User: The target is a carrier domain-containing protein, possibly just one domain of it: MTALDMIREDLRTLLHDKGAQTGEINADTPLLNGPYDIDSLDLATLVVTLEEKTGLTPFANGFVLFHTAGELAALFGG
The starting binder is this nanobody: QVQLVESGGGLVQAGGSLRLSCAASGRTFSIDVVGWFRQAPGKEREIVGAIGLSSGRTYYADSVRGRVTISRDYAQNTVYLQMNSLKPEDTAVYYCAAWEISYDSDSPTIGLQQYWGQGTQVTVSS

Structure prediction before any mutation:
């Protein structure tokens, strides 16, 4: 399972659990101010879940920049 | 920079209650999310729950759902974890963590920074 597949699965679960609209999530999909109702709590929860699933901690050593689901996936090995 | 210090841990009997505190210092107004985690001996660290500081939305893991409440005190820059109906399985070191999530309408880029506390021991005796 790729990191992008994990992000798709986790985001769909988060959105479904809060009763928000879900749909196609691609590498180009923006995580904030995009087509889906994702707030800072959702994003933090997603990052923690990815760290637990992958064992990787890309945010441990300072500020890290990303925009899309694909960019976040790349931080976790793609 | 942000520093986090947990307190309120200790020994409690099964069925009892305990309130943990996460005191934040430094640039605390930049913090968007605070979460509570725990790590039992020989296990991986797991989320207990989290709160979005602006929205007040909370998330709780299924293993603790209905037994814990996260709340905040803006005046003291402190987030609390109230734990009720404690079980021996809740024995762990409990950590608070905070997320600074920067996003500007002028920039498409998300910046993310995590901060972790040093942990506080909770022991639940049978």
């Amino acid at each position: 399972m790729t990191a992008l597949d994990m992000i798709r699965e986790d985001l769909r679960t988060l959105l479904h659990d809060k009763g928000a609209q879900t749909g196609e999530i691609n590498a180009d999909t923006p995580l904030l101010n995009g087509p889906y109702d994702i707030d800072s709590l959702d994003l933090a929860t997603l990052v923690v879940t990815l760290e637990e699933k992958t064992g990787l901690t890309p945010f441990a050593n300072g500020f890290v920049l990303f925009h899309t689901a694909g960019e976040l996936a790349a931080l976790f090995g793609g | 920079q942000v520093q986090l210090v947990e307190s309120g841990g200790g020994l409690v009997q099964a069925g009892g209650s305990l309130r943990l505190s996460c005191a934040a210092s430094g640039r605390t107004f930049s913090i968007d999310v605070v979460g509570w985690f725990r790590q039992a001996p020989g296990k991986e660290r797991e989320i207990v729950g989290a709160i979005g500081l602006s929205s007040g939305r909370t998330y709780y893991a299924d293993s603790v759902r209905g037994r814990v409440t996260i709340s905040r005190d803006y005046a003291q820059n402190t987030v609390y974890l109230q734990m009720n109906s404690l079980k021996p399985e809740d024995t762990a070191v409990y950590y608070c963590a905070a997320w600074e999530i920067s996003y500007d309408s002028d920039s498409p880029t998300i910046g993310l920074q995590q901060y972790w506390g040093q942990g506080t021991q909770v022991t639940v005796s049978s």
How does it sit?

Advisor: Mostly through CDR3. Numbering each chain sequentially, the binder's I110 and L112 rest on a hydrophobic patch around target F66 and form backbone hydrogen bonds with F66 and V64. Binder V33, F37 and W99 cover the target helix bearing A44 and V48, while R57 in CDR2 forms salt bridges with target D39 and D42. All structures and binding changes here are computed predictions, with no laboratory measurement behind them.

User: What does L112P do in the binder?

Advisor: L112 lies against target F59 and F66, with its backbone bonded to V64. The substitution is predicted to be harmful. Proline keeps only the F59 contact. It has no backbone NH to donate and restricts the chain's shape, which probably spoils the pairing with the target strand.

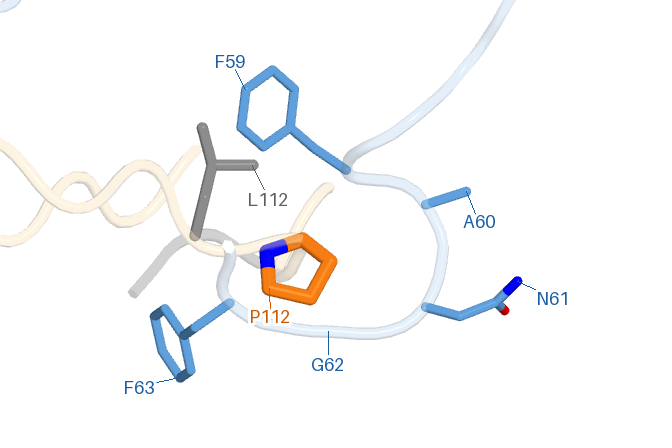
L112P near target F59 to F63, with the old binder overlaid on the new pose, the old side chain gray, the new one orange and target residues blue. These views use one predicted model apiece and draw its polar contacts as dashes; the text follows the consensus of the predictions, so the two can differ.

User: How about I51R with I110L?

Advisor: I51 in CDR2 only grazes target L41, whereas I110 nestles among L31, L32, L43 and F66. This variant is a poorer predicted binder. R51 remains peripheral, and L110 keeps the backbone bond but loses L31. Leucine's different branching may fit less well, though the arginine could also be responsible.

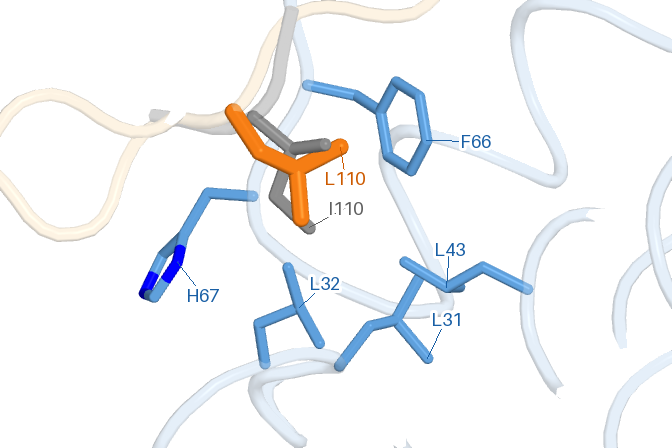
I110L among target L31, L32, L43, F66 and H67.

User: And P108G with Q114T, both in CDR3?

Advisor: P108 leans on target H67 and hydrogen-bonds to it through the backbone. Q114 bonds to target E51 and touches F59. The pair is predicted to be helpful and becomes the current lead. G108 largely lets go of H67, T114 trades the E51 bond for a backbone bond with F59, and binder L112 now reaches target L43. The loop may settle more snugly, but neither substitution can be credited alone.

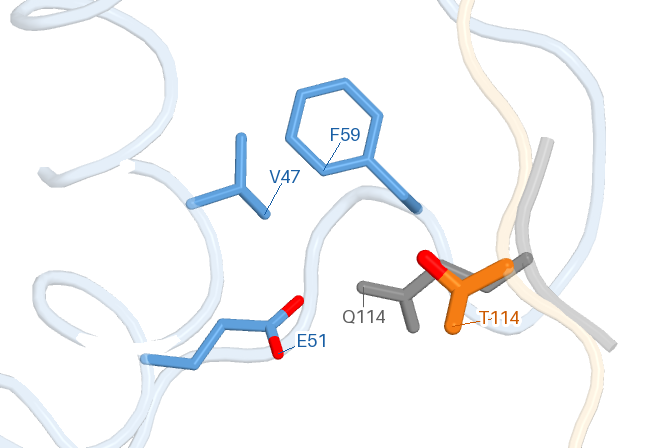
Q114T beside target V47, E51 and F59.

User: What happens with W99Y?

Advisor: W99, early in CDR3, covers A44 and V48 on the target helix. Tyrosine is predicted to be advantageous and joins the current lead. It keeps both contacts, and framework I47 gains contact with target V48 and a backbone hydrogen bond to E52, although L112 slips off L43. The smaller ring plausibly lets the framework approach the helix.

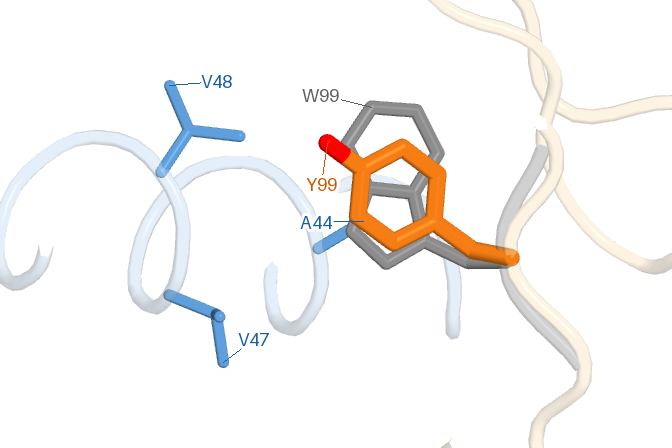
W99Y against target A44, V47 and V48.

User: T114 has that backbone bond with target F59. What about T114L?

Advisor: The result is a poorer predicted binder. L114 loses the bond and scarcely meets F59. Threonine's branching close to the backbone may favor the extended shape that the bond needs.

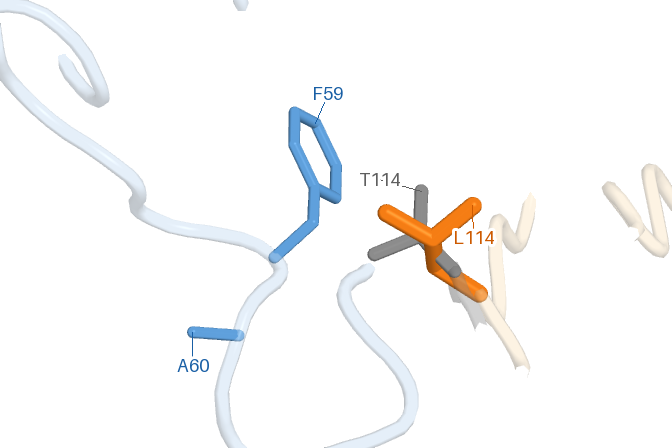
T114L near target F59 and A60.

User: What does I110M do?

Advisor: In the current lead, I110 contacts target L32, L43 and F66. Methionine is predicted to be severely damaging. It keeps the backbone bond and reaches L31 and H67, but leaves L43, while binder L112 loses F66. A long, flexible chain apparently cannot replace a compact, branched one here, even though both are hydrophobic.

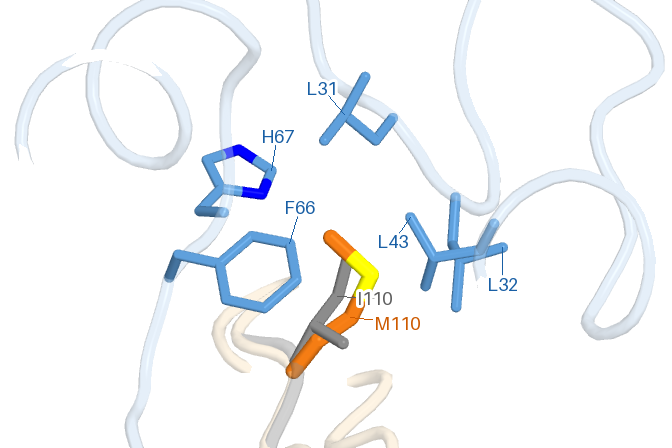
I110M with target L31, L32, L43, F66 and H67.

User: Suppose T58I is combined with G111S?

Advisor: T58 in CDR2 is at the fringe of target L41, and G111 in CDR3 skims F63, V64 and L65. Together they are predicted to be harmful. Neither new side chain adds real contact, while binder E100 loses target F63 and T114 loses its bond with F59. A side chain at 111 may nudge the loop aside, though T58I could contribute.

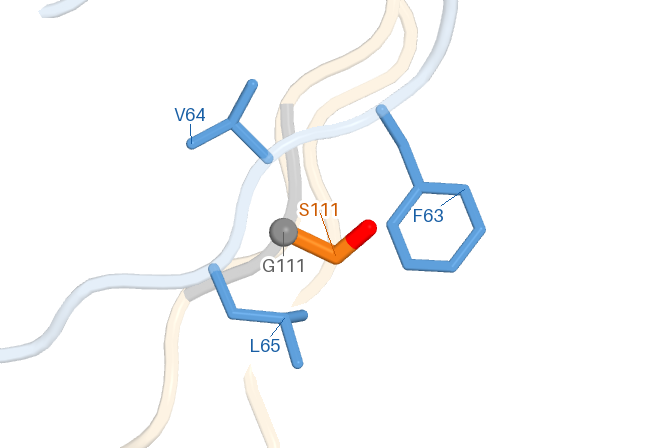
G111S alongside target F63, V64 and L65.

User: How does R57H fare?

Advisor: R57 pairs with target D39 and D42 and rests on L41, despite the like charge of K18 nearby. Histidine makes a poorer predicted binder. Both salt bridges vanish, leaving only a faint touch on D39 and L41. It is probably too short and too seldom charged to serve this acidic patch.

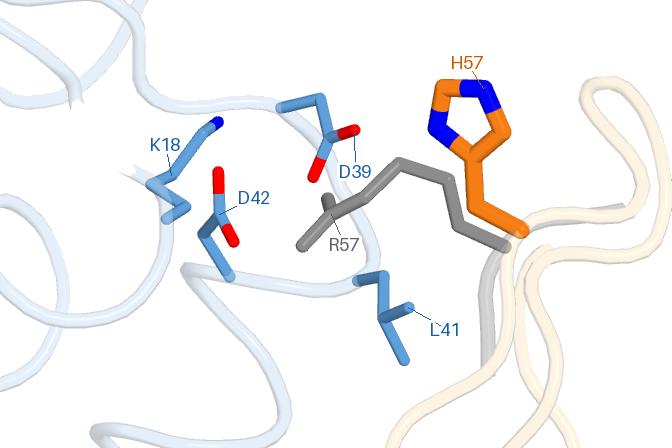
R57H near target K18, D39, L41 and D42.

User: And G108D with I110V?

Advisor: G108 hardly meets target F66 and H67, while I110 fills the space between L32, L43 and F66. The prediction is that this pair is very harmful. D108 gains contact and a backbone bond with H67, but the shorter V110 no longer reaches L43. An underfilled pocket, lost glycine flexibility, or both could explain it.

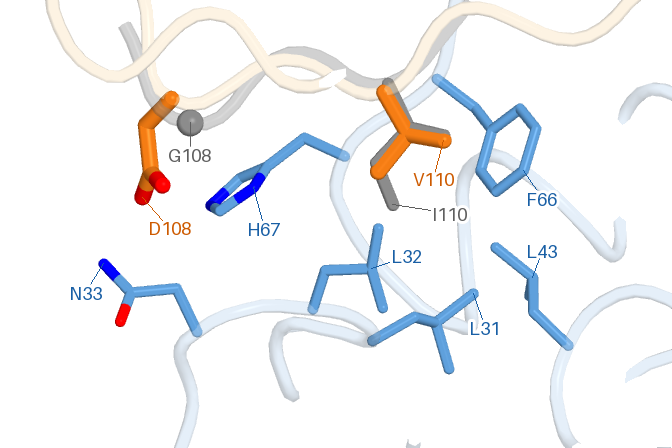
I110V and G108D beside target L31, L32, N33, L43, F66 and H67.

User: What about S102R?

Advisor: S102 in CDR3 just brushes target F63. Arginine is predicted to be harmless, with no clear gain, so the current lead stands. It does lie against F63, but that extra contact seems to count for little.

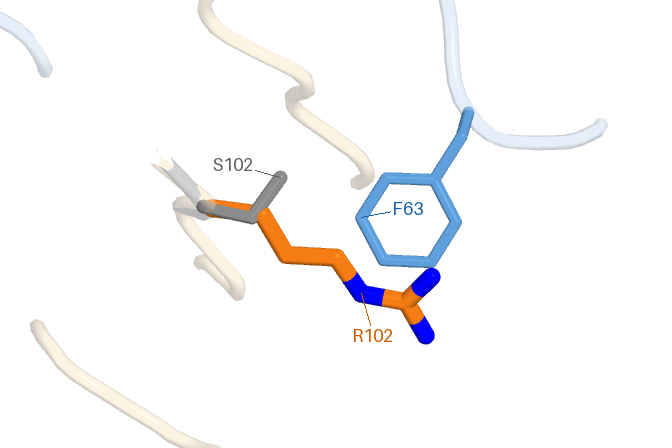
S102R next to target F63.

User: What comes of G52A with G111F?

Advisor: Both glycines make only glancing contact, G52 in CDR2 with target L41 and G111 with F63 to L65. This is a poorer predicted binder. A52 stays marginal and F111 settles on F63 and L65, but the E100 contact with F63 and the T114 bond with F59 disappear. The same losses accompany G111S, suggesting that 111 has little room, although neither substitution appears alone.

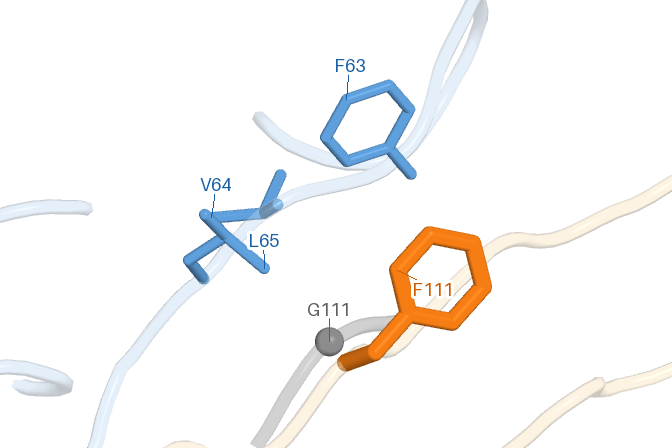
G111F beside target F63, V64 and L65.

User: And G108T with Q113V?

Advisor: G108 sits loosely by target H67, and Q113 lies over G62 and F63. The combination is predicted to be highly damaging. T108 now contacts H67 and V113 keeps both of glutamine's partners, while binder Y103 loses target N33. These small shifts do not explain so large a drop. Two branched residues might constrain the loop.

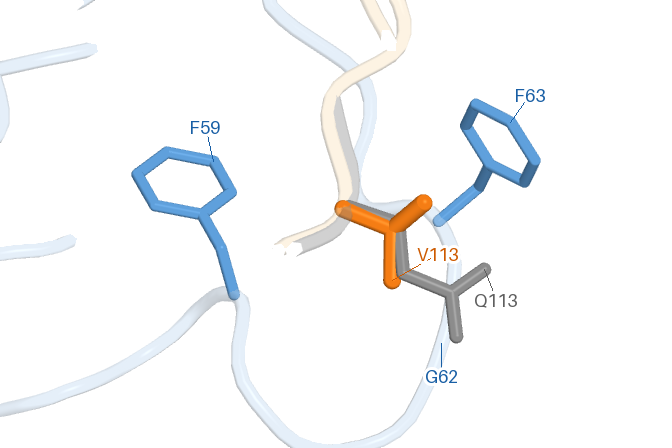
Q113V near target F59, G62 and F63.

User: What does Q113K do by itself?

Advisor: Here the glutamine over target G62 and F63 is the only residue replaced. Lysine is predicted to be tolerated, performing about the same, and is not carried forward. It keeps both contacts, presumably because it too has a long, flexible stem and a polar tip.

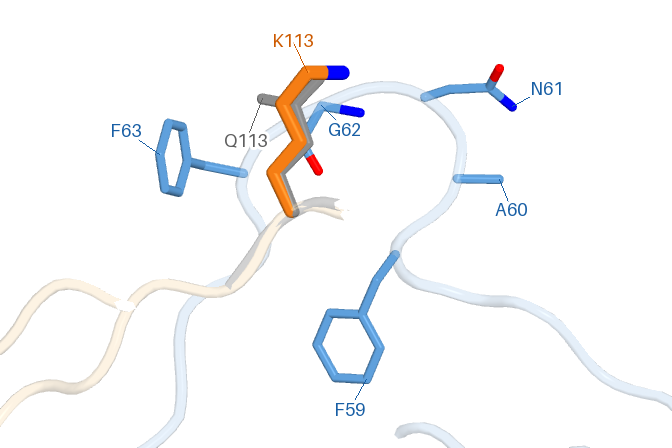
Q113K alongside target F59 to F63.

User: How about G111A with L112K?

Advisor: G111 skims the target strand, and L112 lies on F59 and F66 while bonded to V64. This variant is a far poorer predicted binder. A111 contacts F63, and K112 keeps F59 and the backbone bond but swaps F66 for V47. Binder Y99 loses V48, E100 loses F63, and T114 loses its F59 bond. Placing a charge in a hydrophobic patch is a likely cost, perhaps compounded by alanine.

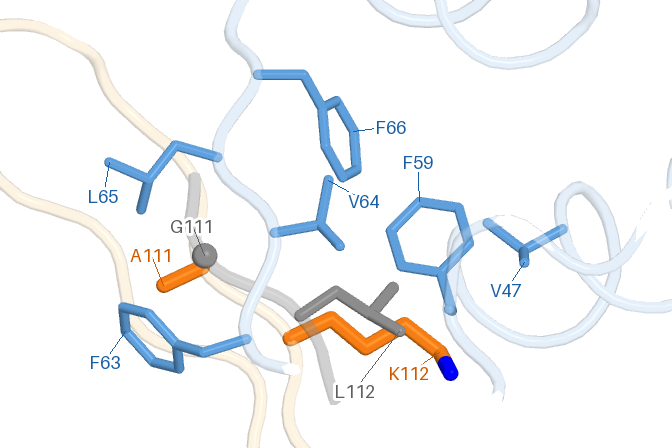
L112K and G111A with target V47, F59 and F63 to F66.

User: And L112K with Q113Y?

Advisor: These replace the leucine on target F59 and F66 and the glutamine on G62 and F63. Great harm is predicted. K112 again trades F66 for V47 and now loses the V64 bond too, while Y113 keeps only F63. E100 and T114 suffer the same losses as before. Lysine is the shared suspect in these two variants, though it is never isolated.

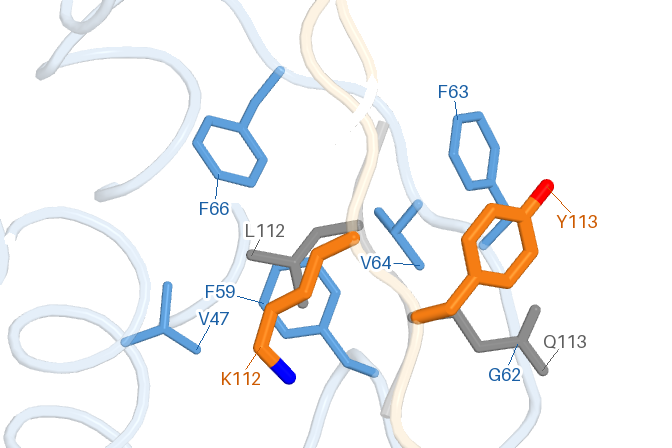
L112K and Q113Y with target V47, F59, G62, F63, V64 and F66.

User: Y99 covers target A44 and V48. What does Y99L do?

Advisor: Leucine is predicted to be damaging. It holds A44 but misses V48, and binder I47 loses V48 as well. Given the tryptophan result, a single aromatic ring seems to be the size that suits this stretch of helix.

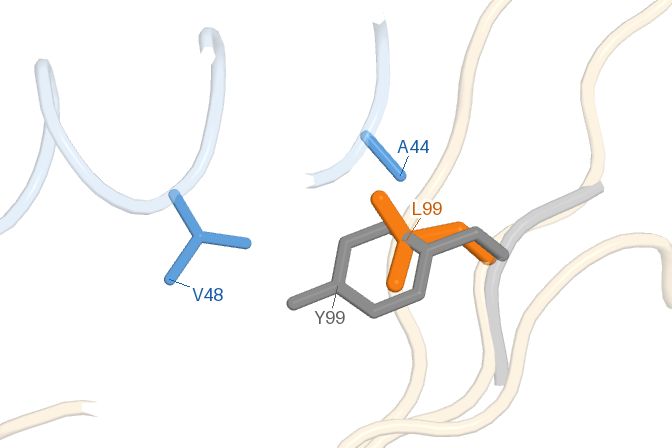
Y99L near target A44 and V48.

User: What about R57E with I110T?

Advisor: R57 makes the salt bridges to target D39 and D42, and I110 contacts L32, L43 and F66. The pair gives a poorer predicted binder. E57 puts a negative charge beside D39, and T110 loses L43 while keeping its backbone bond. Either could hurt, and gains elsewhere, including a G108 backbone bond to target H67, do not compensate.

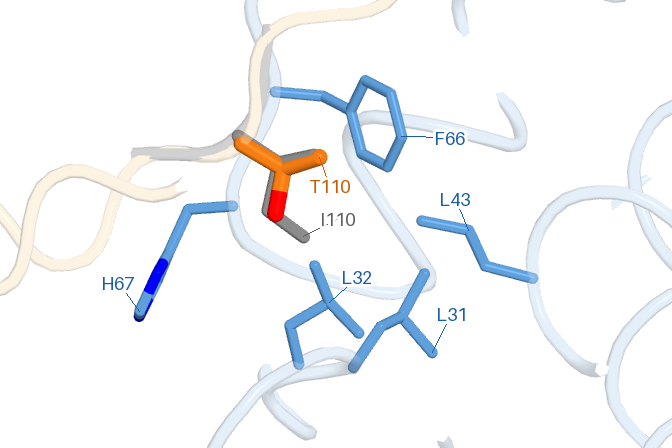
I110T among target L31, L32, L43, F66 and H67.

User: And D32A with G52S?

Advisor: D32 in CDR1 lightly touches target S40, as G52 does L41. The pair is predicted to be helpful and becomes the current lead. Both positions remain peripheral, but L112 regains target L43 and Q113 bonds to the backbone of F63, while I47 loses its E52 bond. Removing a negative charge near the target's acidic patch may help, but the local contacts do not explain the gain or show which substitution supplies it.

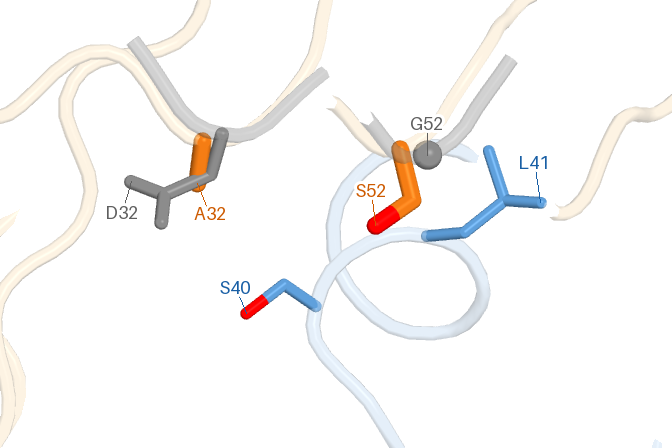
D32A and G52S near target S40 and L41.

User: Which design is best overall?

Advisor: The one carrying D32A, G52S, W99Y, P108G and Q114T, a far better predicted binder than the start, with a confidently modelled interface: QVQLVESGGGLVQAGGSLRLSCAASGRTFSIAVVGWFRQAPGKEREIVGAISLSSGRTYYADSVRGRVTISRDYAQNTVYLQMNSLKPEDTAVYYCAAYEISYDSDSGTIGLQTYWGQGTQVTVSS

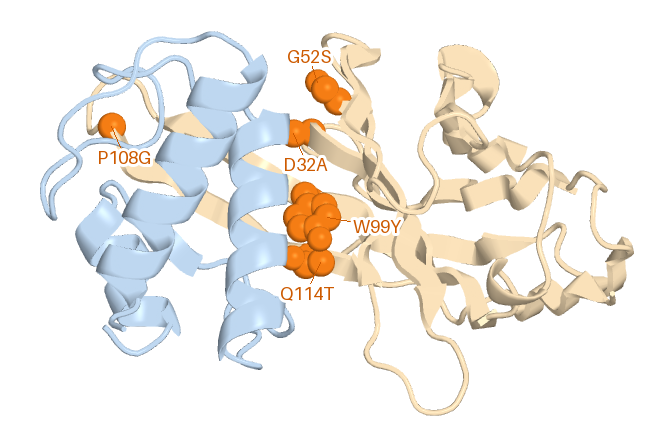
The whole final complex, with the target pale blue, the binder pale orange and side chains that differ from the start as orange spheres.

User: So what does this target want from a binder?

Advisor: The predictions favor a CDR3 that pairs its backbone with target F66, V64 and F59 through binder positions 110, 112 and 114. They favor isoleucine at 110 and leucine at 112 for the hydrophobic patch of target L32, L43, F59 and F66, and threonine over leucine at 114. Glycine looks safest at 108 and 111, although that evidence comes from paired substitutions.

Against the target helix, they favor tyrosine at 99 over A44, with binder V33 alongside and F37 and I47 on V48. Arginine at 57 suits target D39 and D42. Alanine at 32 and serine at 52 are favored as a pair, while 102 accepts arginine and 113 accepts lysine.

They argue against proline or lysine at 112, reshaping the side chain at 110, giving up the positive charge at 57, and adding bulk that gains a local contact while disturbing the loop's backbone bonds.